Designing a minibinder against a phage integrase SAM-like domain

The target is a phage integrase SAM-like domain-containing protein from Flavobacteriaceae, and the sequence used may be a single domain of it.

Target sequence: MASIQTVLMNKPNRRMFYPIAIRITKDRKSSYIFTGQYIDKLQWNDAKGQVRKSHPDALSINQLIYKKLSDVEPG

The starting design is a helical minibinder of 82 residues: MSMEEIRRKAREAVKEGEKGDGLVSDYREPLKRLARDLLKDKDVTADSILNAVFLESYEEDADLAEALYELAREVVMEELNA

Predicted starting complex, target first:
Amino acid sequence: MASIQTVLMNKPNRRMFYPIAIRITKDRKSSYIFTGQYIDKLQWNDAKGQVRKSHPDALSINQLIYKKLSDVEPG
Amino acid sequence: MSMEEIRRKAREAVKEGEKGDGLVSDYREPLKRLARDLLKDKDVTADSILNAVFLESYEEDADLAEALYELAREVVMEELNA
């Protein structure tokens, strides 16, 4: 039994953008899969686990996140 | 090969690059050897290598991790196309 969440990792780069990762938690242990995407914390919707609609690239970034989520789903 | 072993090997490659002159290019040869070694195992994917490199460098330097993820992508693609 595992849970899957899309989260920001806790350390930003020098431009203050945070890595977007998929956190997989099983048996109280977490692992992370980096999506390749970074975001300003103010443009992140933590409740929905996605980039806010106000971001100019929200659709494309969210599509990449969704694709990555589908890749981690157990077969 | 387990993800734990992939991460251990990635950490070794990152530490080898750290012995250089502080340039991202110093990591190219260690990452090239890493990719060549790991891709011998057909169960190891390109994405698993890139993820391991990112995670093992991220704890120490988030800016380095960003650069090494992109360099690893380039290196792994070169090995797959070789």

The site on the target takes in a loop from M9 to R15, strand residues P19, Y32, I33, F34 and Y38, loop residues T35 and G36, and K68 on a helix. It offers hydrophobic side chains, accessible backbone and several positive charges. The binder meets it with helices 3 and 4. All structures and changes in binding described here are predictions, and none has been measured. Each variant is made from, and compared with, the best design so far, called the reference. Swaps always refer to the binder.

R11K/D63Q raises predicted affinity. The binder's position 11, on helix 1, stays clear of the target with either residue. On helix 4, D63 forms a salt bridge with the target's R14 and a hydrogen bond to its backbone. The longer, neutral Q63 gives up the salt bridge but bonds to the backbone of both P12 and R14. Elsewhere, the binder's F54 gains contact with the target's Y38, while D47 and E59 lose their links to the target's K68 and K11. The added backbone bond may explain the gain, though this variant cannot separate the swaps. Both are carried forward.

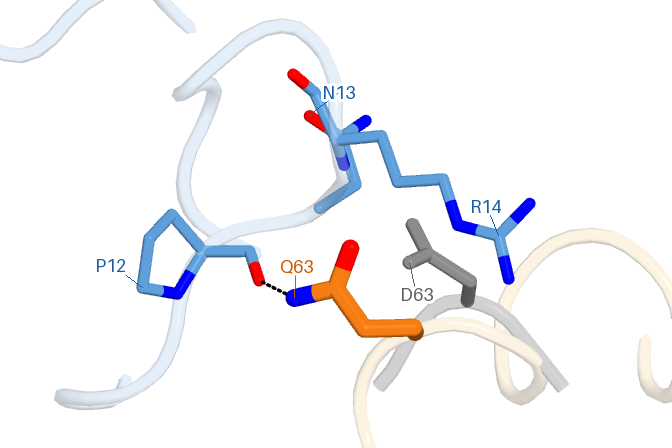
D63Q beside the target's P12, N13 and R14, with the old side chain gray, the new one orange and target residues blue. The close-ups each come from a single predicted structure, whose polar contacts are dashed; the description keeps to bonds found in a majority of the models.

With E18R, the design is more likely to bind, by the model. Neither side chain at this helix 1 position makes a lasting contact with the target, so the contacts do not explain the gain. R18 joins the reference.

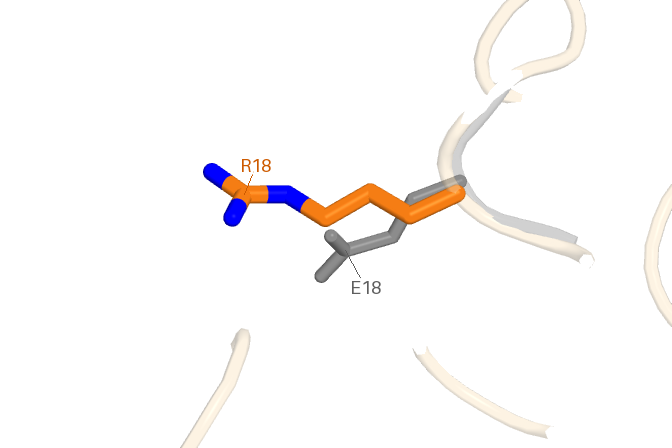
E18R, with no target residue near enough to draw.

Q63D lowers predicted affinity. Aspartate restores the salt bridge to the target's R14, and the binder's D47 and E59 recover their earlier links. However, the bond to the target's P12 backbone goes, and F54 trades the target's Y38 for M9. In this setting glutamine's reach appears to be worth more than aspartate's charge, and Q63 stays.

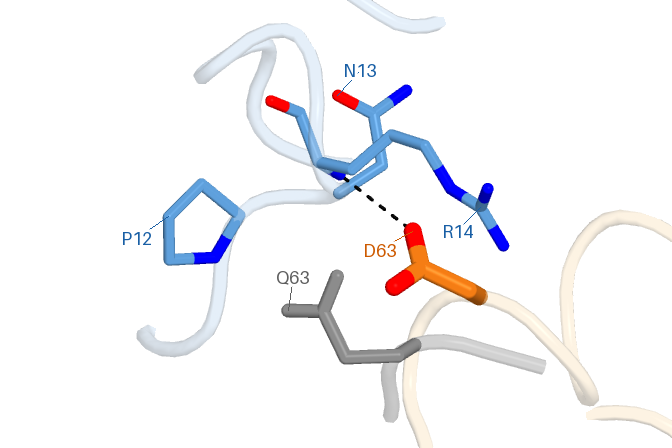
Q63D with the target's P12, N13 and R14.

N51F/Q63F/A65D/Y69I makes the design far less likely to bind, by the model, which cannot place it reliably on the target. In the reference, N51 on helix 3 hydrogen-bonds to the backbone of the target's Y32 and F34. On helix 4, Q63 bonds to the loop backbone, A65 grazes the target's Y38, and Y69 lies against its F34 and G36. Phenylalanine side chains cannot make the bonds of N51 or Q63, a plausible cause, but no single swap can be blamed.

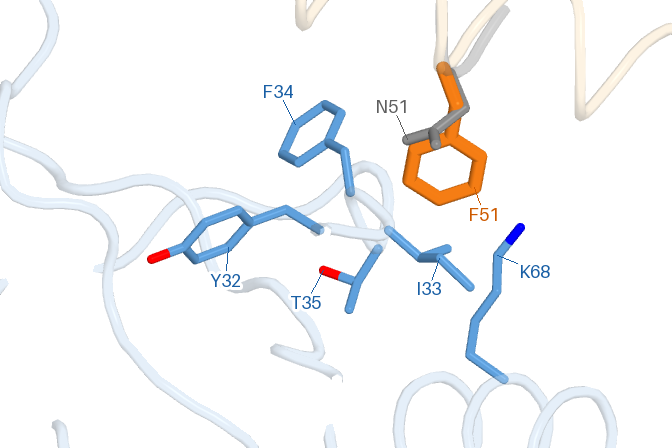
N51F overlaid on the reference's pose, near the target's Y32, I33, F34, T35 and K68.

For S57T/Q63D, predicted affinity falls. Position 57 on helix 3 does not engage the target as serine or threonine. D63 holds the target's R14 backbone but loses P12, and this time forms no salt bridge. The result resembles Q63D alone, so S57T offers no evident rescue, and neither swap is kept.

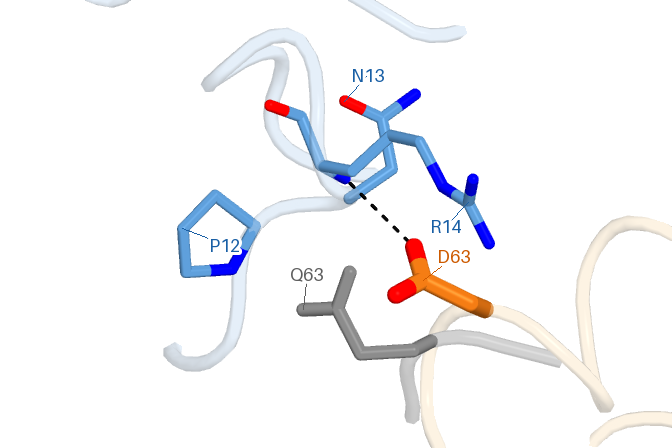
Q63D in the S57T/Q63D variant, facing the target's P12, N13 and R14.

L55I leaves predicted affinity about level. Both leucine and isoleucine rest against the target's Y32 from helix 3, which suggests that this hydrophobic contact tolerates a change in branching. The reference keeps L55.

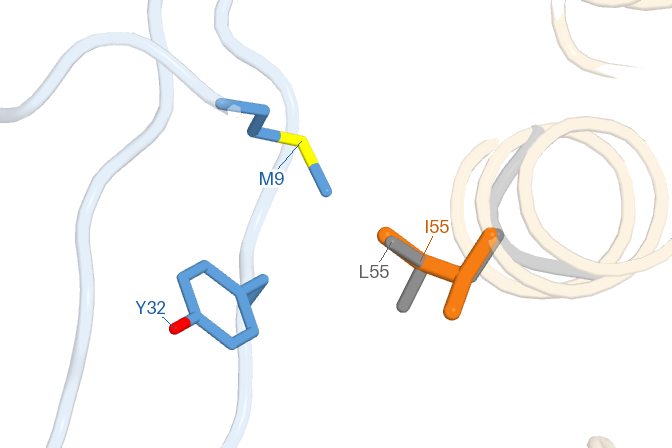
L55I next to the target's M9 and Y32.

I6F/D41S/F54Y/Y69I brings a steep fall in predicted affinity, and no dependable complex emerges. I6 on helix 1 and D41 in a loop are not interface contacts in the reference. F54, on helix 3, nestles against the target's P19, F34 and Y38, where an added hydroxyl may be hard to accommodate. Y69I also takes a broad ring away from the target's F34 and G36. Either could matter, as could an effect of the other swaps on the fold.

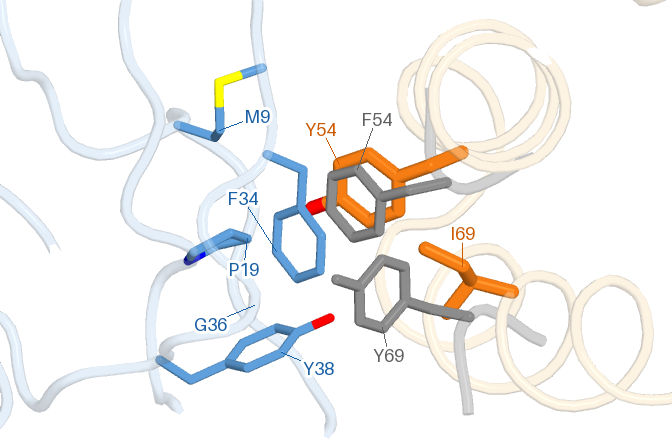
F54Y and Y69I among the target's M9, P19, F34, G36 and Y38.

With E66N alone, the design is much less likely to bind, by the model. From helix 4, E66 hydrogen-bonds to the target's N13, forms a salt bridge with R15 and leans on Y38. Asparagine keeps only the Y38 contact, and a new touch between Q63 and the target's N13 does not compensate. The shorter, uncharged side chain apparently cannot hold the loop, so E66 stays.

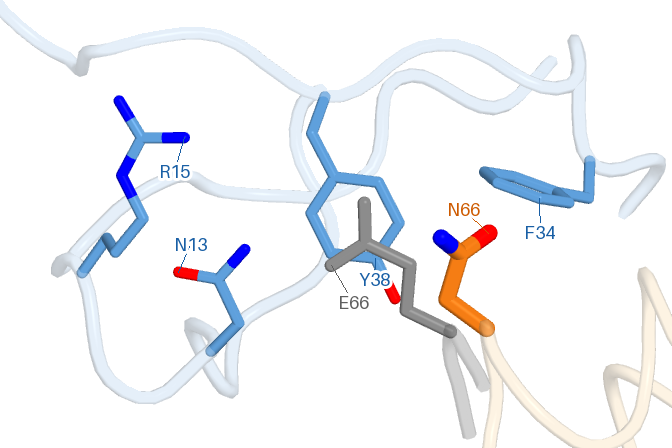
E66N with the target's N13, R15, F34 and Y38.

Predicted affinity drops sharply for D47K/N51M/A65V/E66L, whose position on the target is left uncertain. Methionine cannot reproduce N51's bonds to the target's strand, and leucine cannot reproduce E66's polar links to N13 and R15. A65V adds bulk beside the target's Y38, and D47K puts a positive charge on helix 3 where aspartate has at times paired with the target's K68. The damage fits the E66N result but cannot be divided among the swaps.

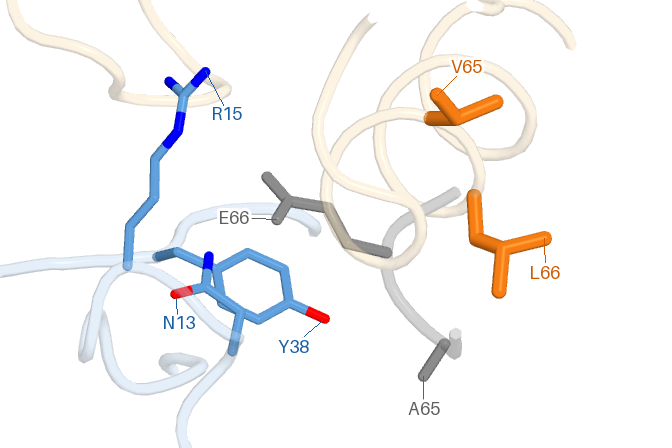
E66L and A65V near the target's N13, R15 and Y38.

F54I/Y58Q is far less likely to bind, by the model, and yields no trustworthy structure of the complex. Both swaps remove rings from helix 3. F54 covers the target's P19, F34 and Y38, while Y58 lies along M9, K11 and P19 and hydrogen-bonds to the backbone of N10 and K11. Isoleucine and glutamine probably leave much of that surface uncovered, though their separate costs are unknown.

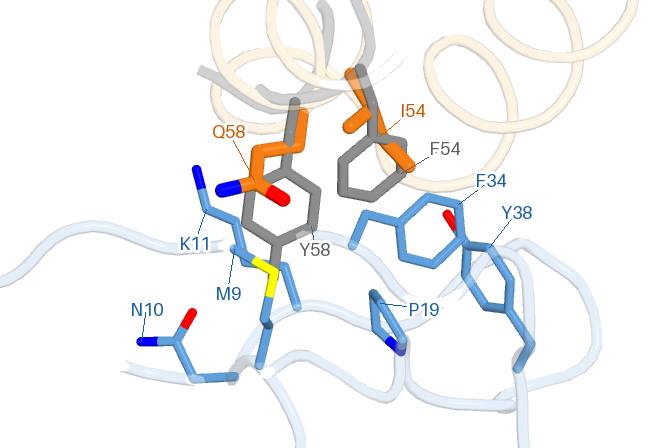
Y58Q and F54I overlaid on the reference's pose, with the target's M9, N10, K11, P19, F34 and Y38.

S48E/L55V/Q63D/Y69K sends predicted affinity far down, with no reliable binding arrangement. S48 on helix 3 has no regular partner on the target. L55V shortens the side chain that meets the target's Y32, and Y69K replaces the ring over F34 and G36 with a flexible, charged chain. Q63D alone costs less than this, so the other swaps likely add to the loss.

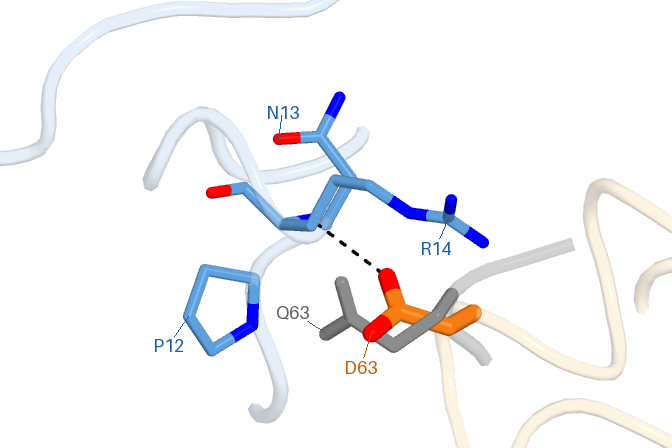
Q63D in the S48E/L55V/Q63D/Y69K variant, beside the target's P12, N13 and R14.

The single swap F54L causes a large fall in predicted affinity, and the model no longer settles on a complex. Leucine is hydrophobic too, but is smaller and lacks a flat aromatic face. The patch formed by the target's P19, F34 and Y38 therefore seems to need phenylalanine's shape as well as its nonpolar character. F54 is retained.

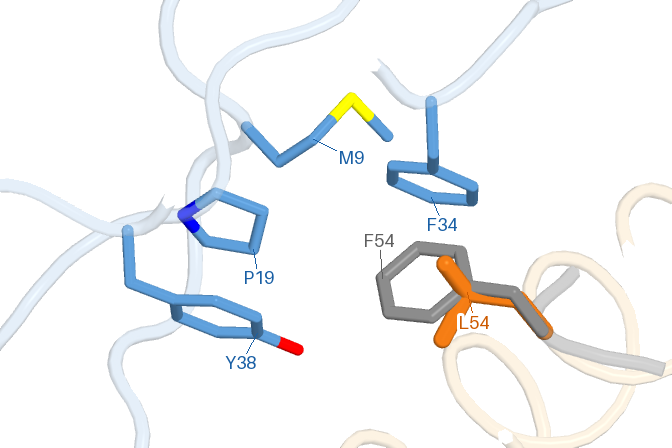
F54L against the target's M9, P19, F34 and Y38.

R33K/S48A/A62D/Q63D leaves the design much less likely to bind, by the model. Positions 33 on helix 2 and 48 on helix 3 stay off the target. On helix 4, A62 touches the target's K11, but aspartate loses that contact despite the opposite charges. D63 forms a salt bridge with the target's R14 without bonding to the loop backbone. Aspartate may fit poorly at 62 and disturb its neighbor, although that swap is not tested alone.

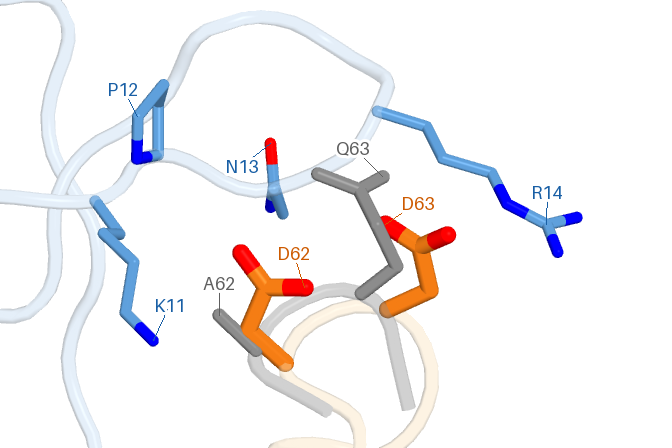
Q63D and A62D along the target's K11, P12, N13 and R14.

With L23K/D37E/A62S/Q63D, predicted affinity rises. Position 23 in a loop and position 37 on helix 2 remain out of contact. S62 keeps alanine's contact with the target's K11 and adds hydrogen bonds to the K11 backbone and to Y38. D63 has both its salt bridge and its backbone bond to the target's R14, and the binder's E59 gains a salt bridge and a backbone hydrogen bond with K11. Since Q63D alone is unfavorable, the gain presumably depends on its companions. S62, small enough to fit and able to link loop and strand, is the likeliest contributor, but it is not isolated. All four swaps enter the reference.

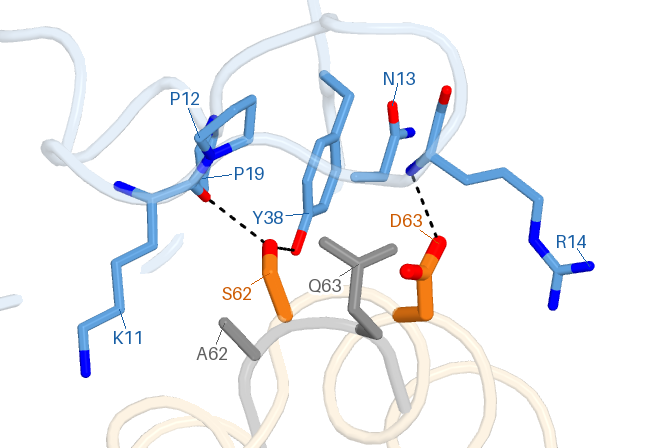
A62S and Q63D with the target's K11, P12, N13, R14, P19 and Y38.

F54E/Y69F lowers predicted affinity greatly and leaves the binder's placement unresolved. Glutamate brings a charge to the hydrophobic patch of the target's P19, F34 and Y38. Y69F keeps the ring that meets the target's F34 and G36 and removes only its hydroxyl. Given the F54L result, F54E is the stronger suspect, and little can be concluded about Y69F.

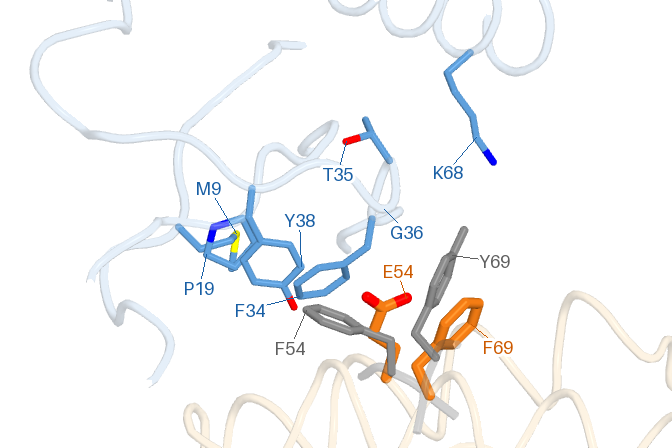
F54E and Y69F near the target's M9, P19, F34, T35, G36, Y38 and K68.

Y58H/E59D/D63N/Y69K is much less likely to bind, by the model, and no credible complex is found. Histidine shortens Y58's reach toward the target's N10 and K11 backbone, and aspartate shortens the helix 3 side chain that pairs with K11. D63N removes the charge facing the target's R14, while Y69K removes the ring at F34 and G36. With so much of the interface altered, the cause cannot be singled out.

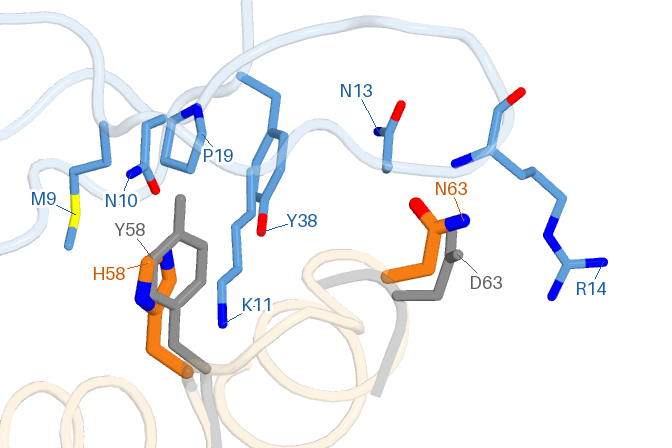
Y58H and D63N overlaid on the reference's pose, with the target's M9, N10, K11, N13, R14, P19 and Y38.

Under E66I, predicted affinity falls a long way. Isoleucine keeps contact with the target's Y38 and adds F34, but loses the hydrogen bond to N13. E66 has no salt bridge to the target's R15 in this reference, so the N13 bond is the loss shared with E66N. That points to glutamate's polar reach as the feature that counts, and E66 stays.

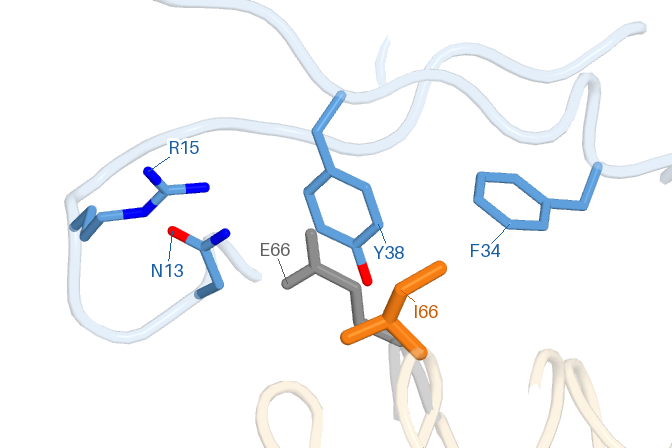
E66I beside the target's N13, R15, F34 and Y38.

K40E makes no appreciable difference to predicted affinity. This helix 2 position does not engage the target with either charge, and the swap is not adopted.

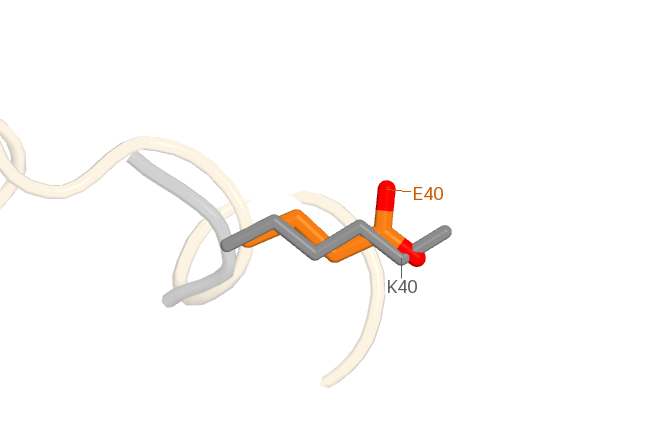
K40E, with no target residue close enough to show.

The best design overall is the L23K/D37E/A62S/Q63D variant. It differs from the start by R11K, E18R, L23K, D37E and A62S, with position 63 back at aspartate. Its predicted affinity is far above the start's, and its interface is modelled with confidence.

Final sequence: MSMEEIRRKAKEAVKEGRKGDGKVSDYREPLKRLARELLKDKDVTADSILNAVFLESYEEDSDLAEALYELAREVVMEELNA

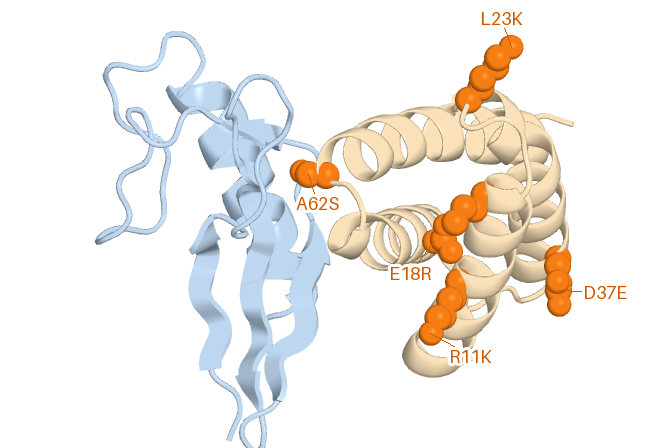
The whole final complex, with the target pale blue, the binder pale orange and side chains that differ from the start as orange spheres.

For this target, the predictions favor an aromatic center with polar side chains holding the loop beside it. The clearest preferences are phenylalanine at binder position 54, against the target's P19, F34 and Y38, and glutamate at 66, reaching the target's N13. Position 62 suits a small residue, with serine bonding to the target's K11 and Y38 in the best design. Position 63 appears to need a hydrogen bond to the loop backbone: glutamine is preferred next to A62, while aspartate serves in the design with S62. Leucine or isoleucine at 55 covers the target's Y32.

The predictions also support keeping N51 for the target's strand backbone, Y58 for its M9 to K11 stretch and Y69 for its F34 and G36, though these are changed only in combinations. The binder's D47 and E59 supply acidic partners for the target's K68 and K11 in the final model. The changes to avoid are a smaller or more polar side chain at 54, a shorter or nonpolar one at 66, and probably aspartate at 62. Adding negative charge near the target's basic loop is not enough in itself, and the modelled gains tend to come with side chains that also reach its backbone.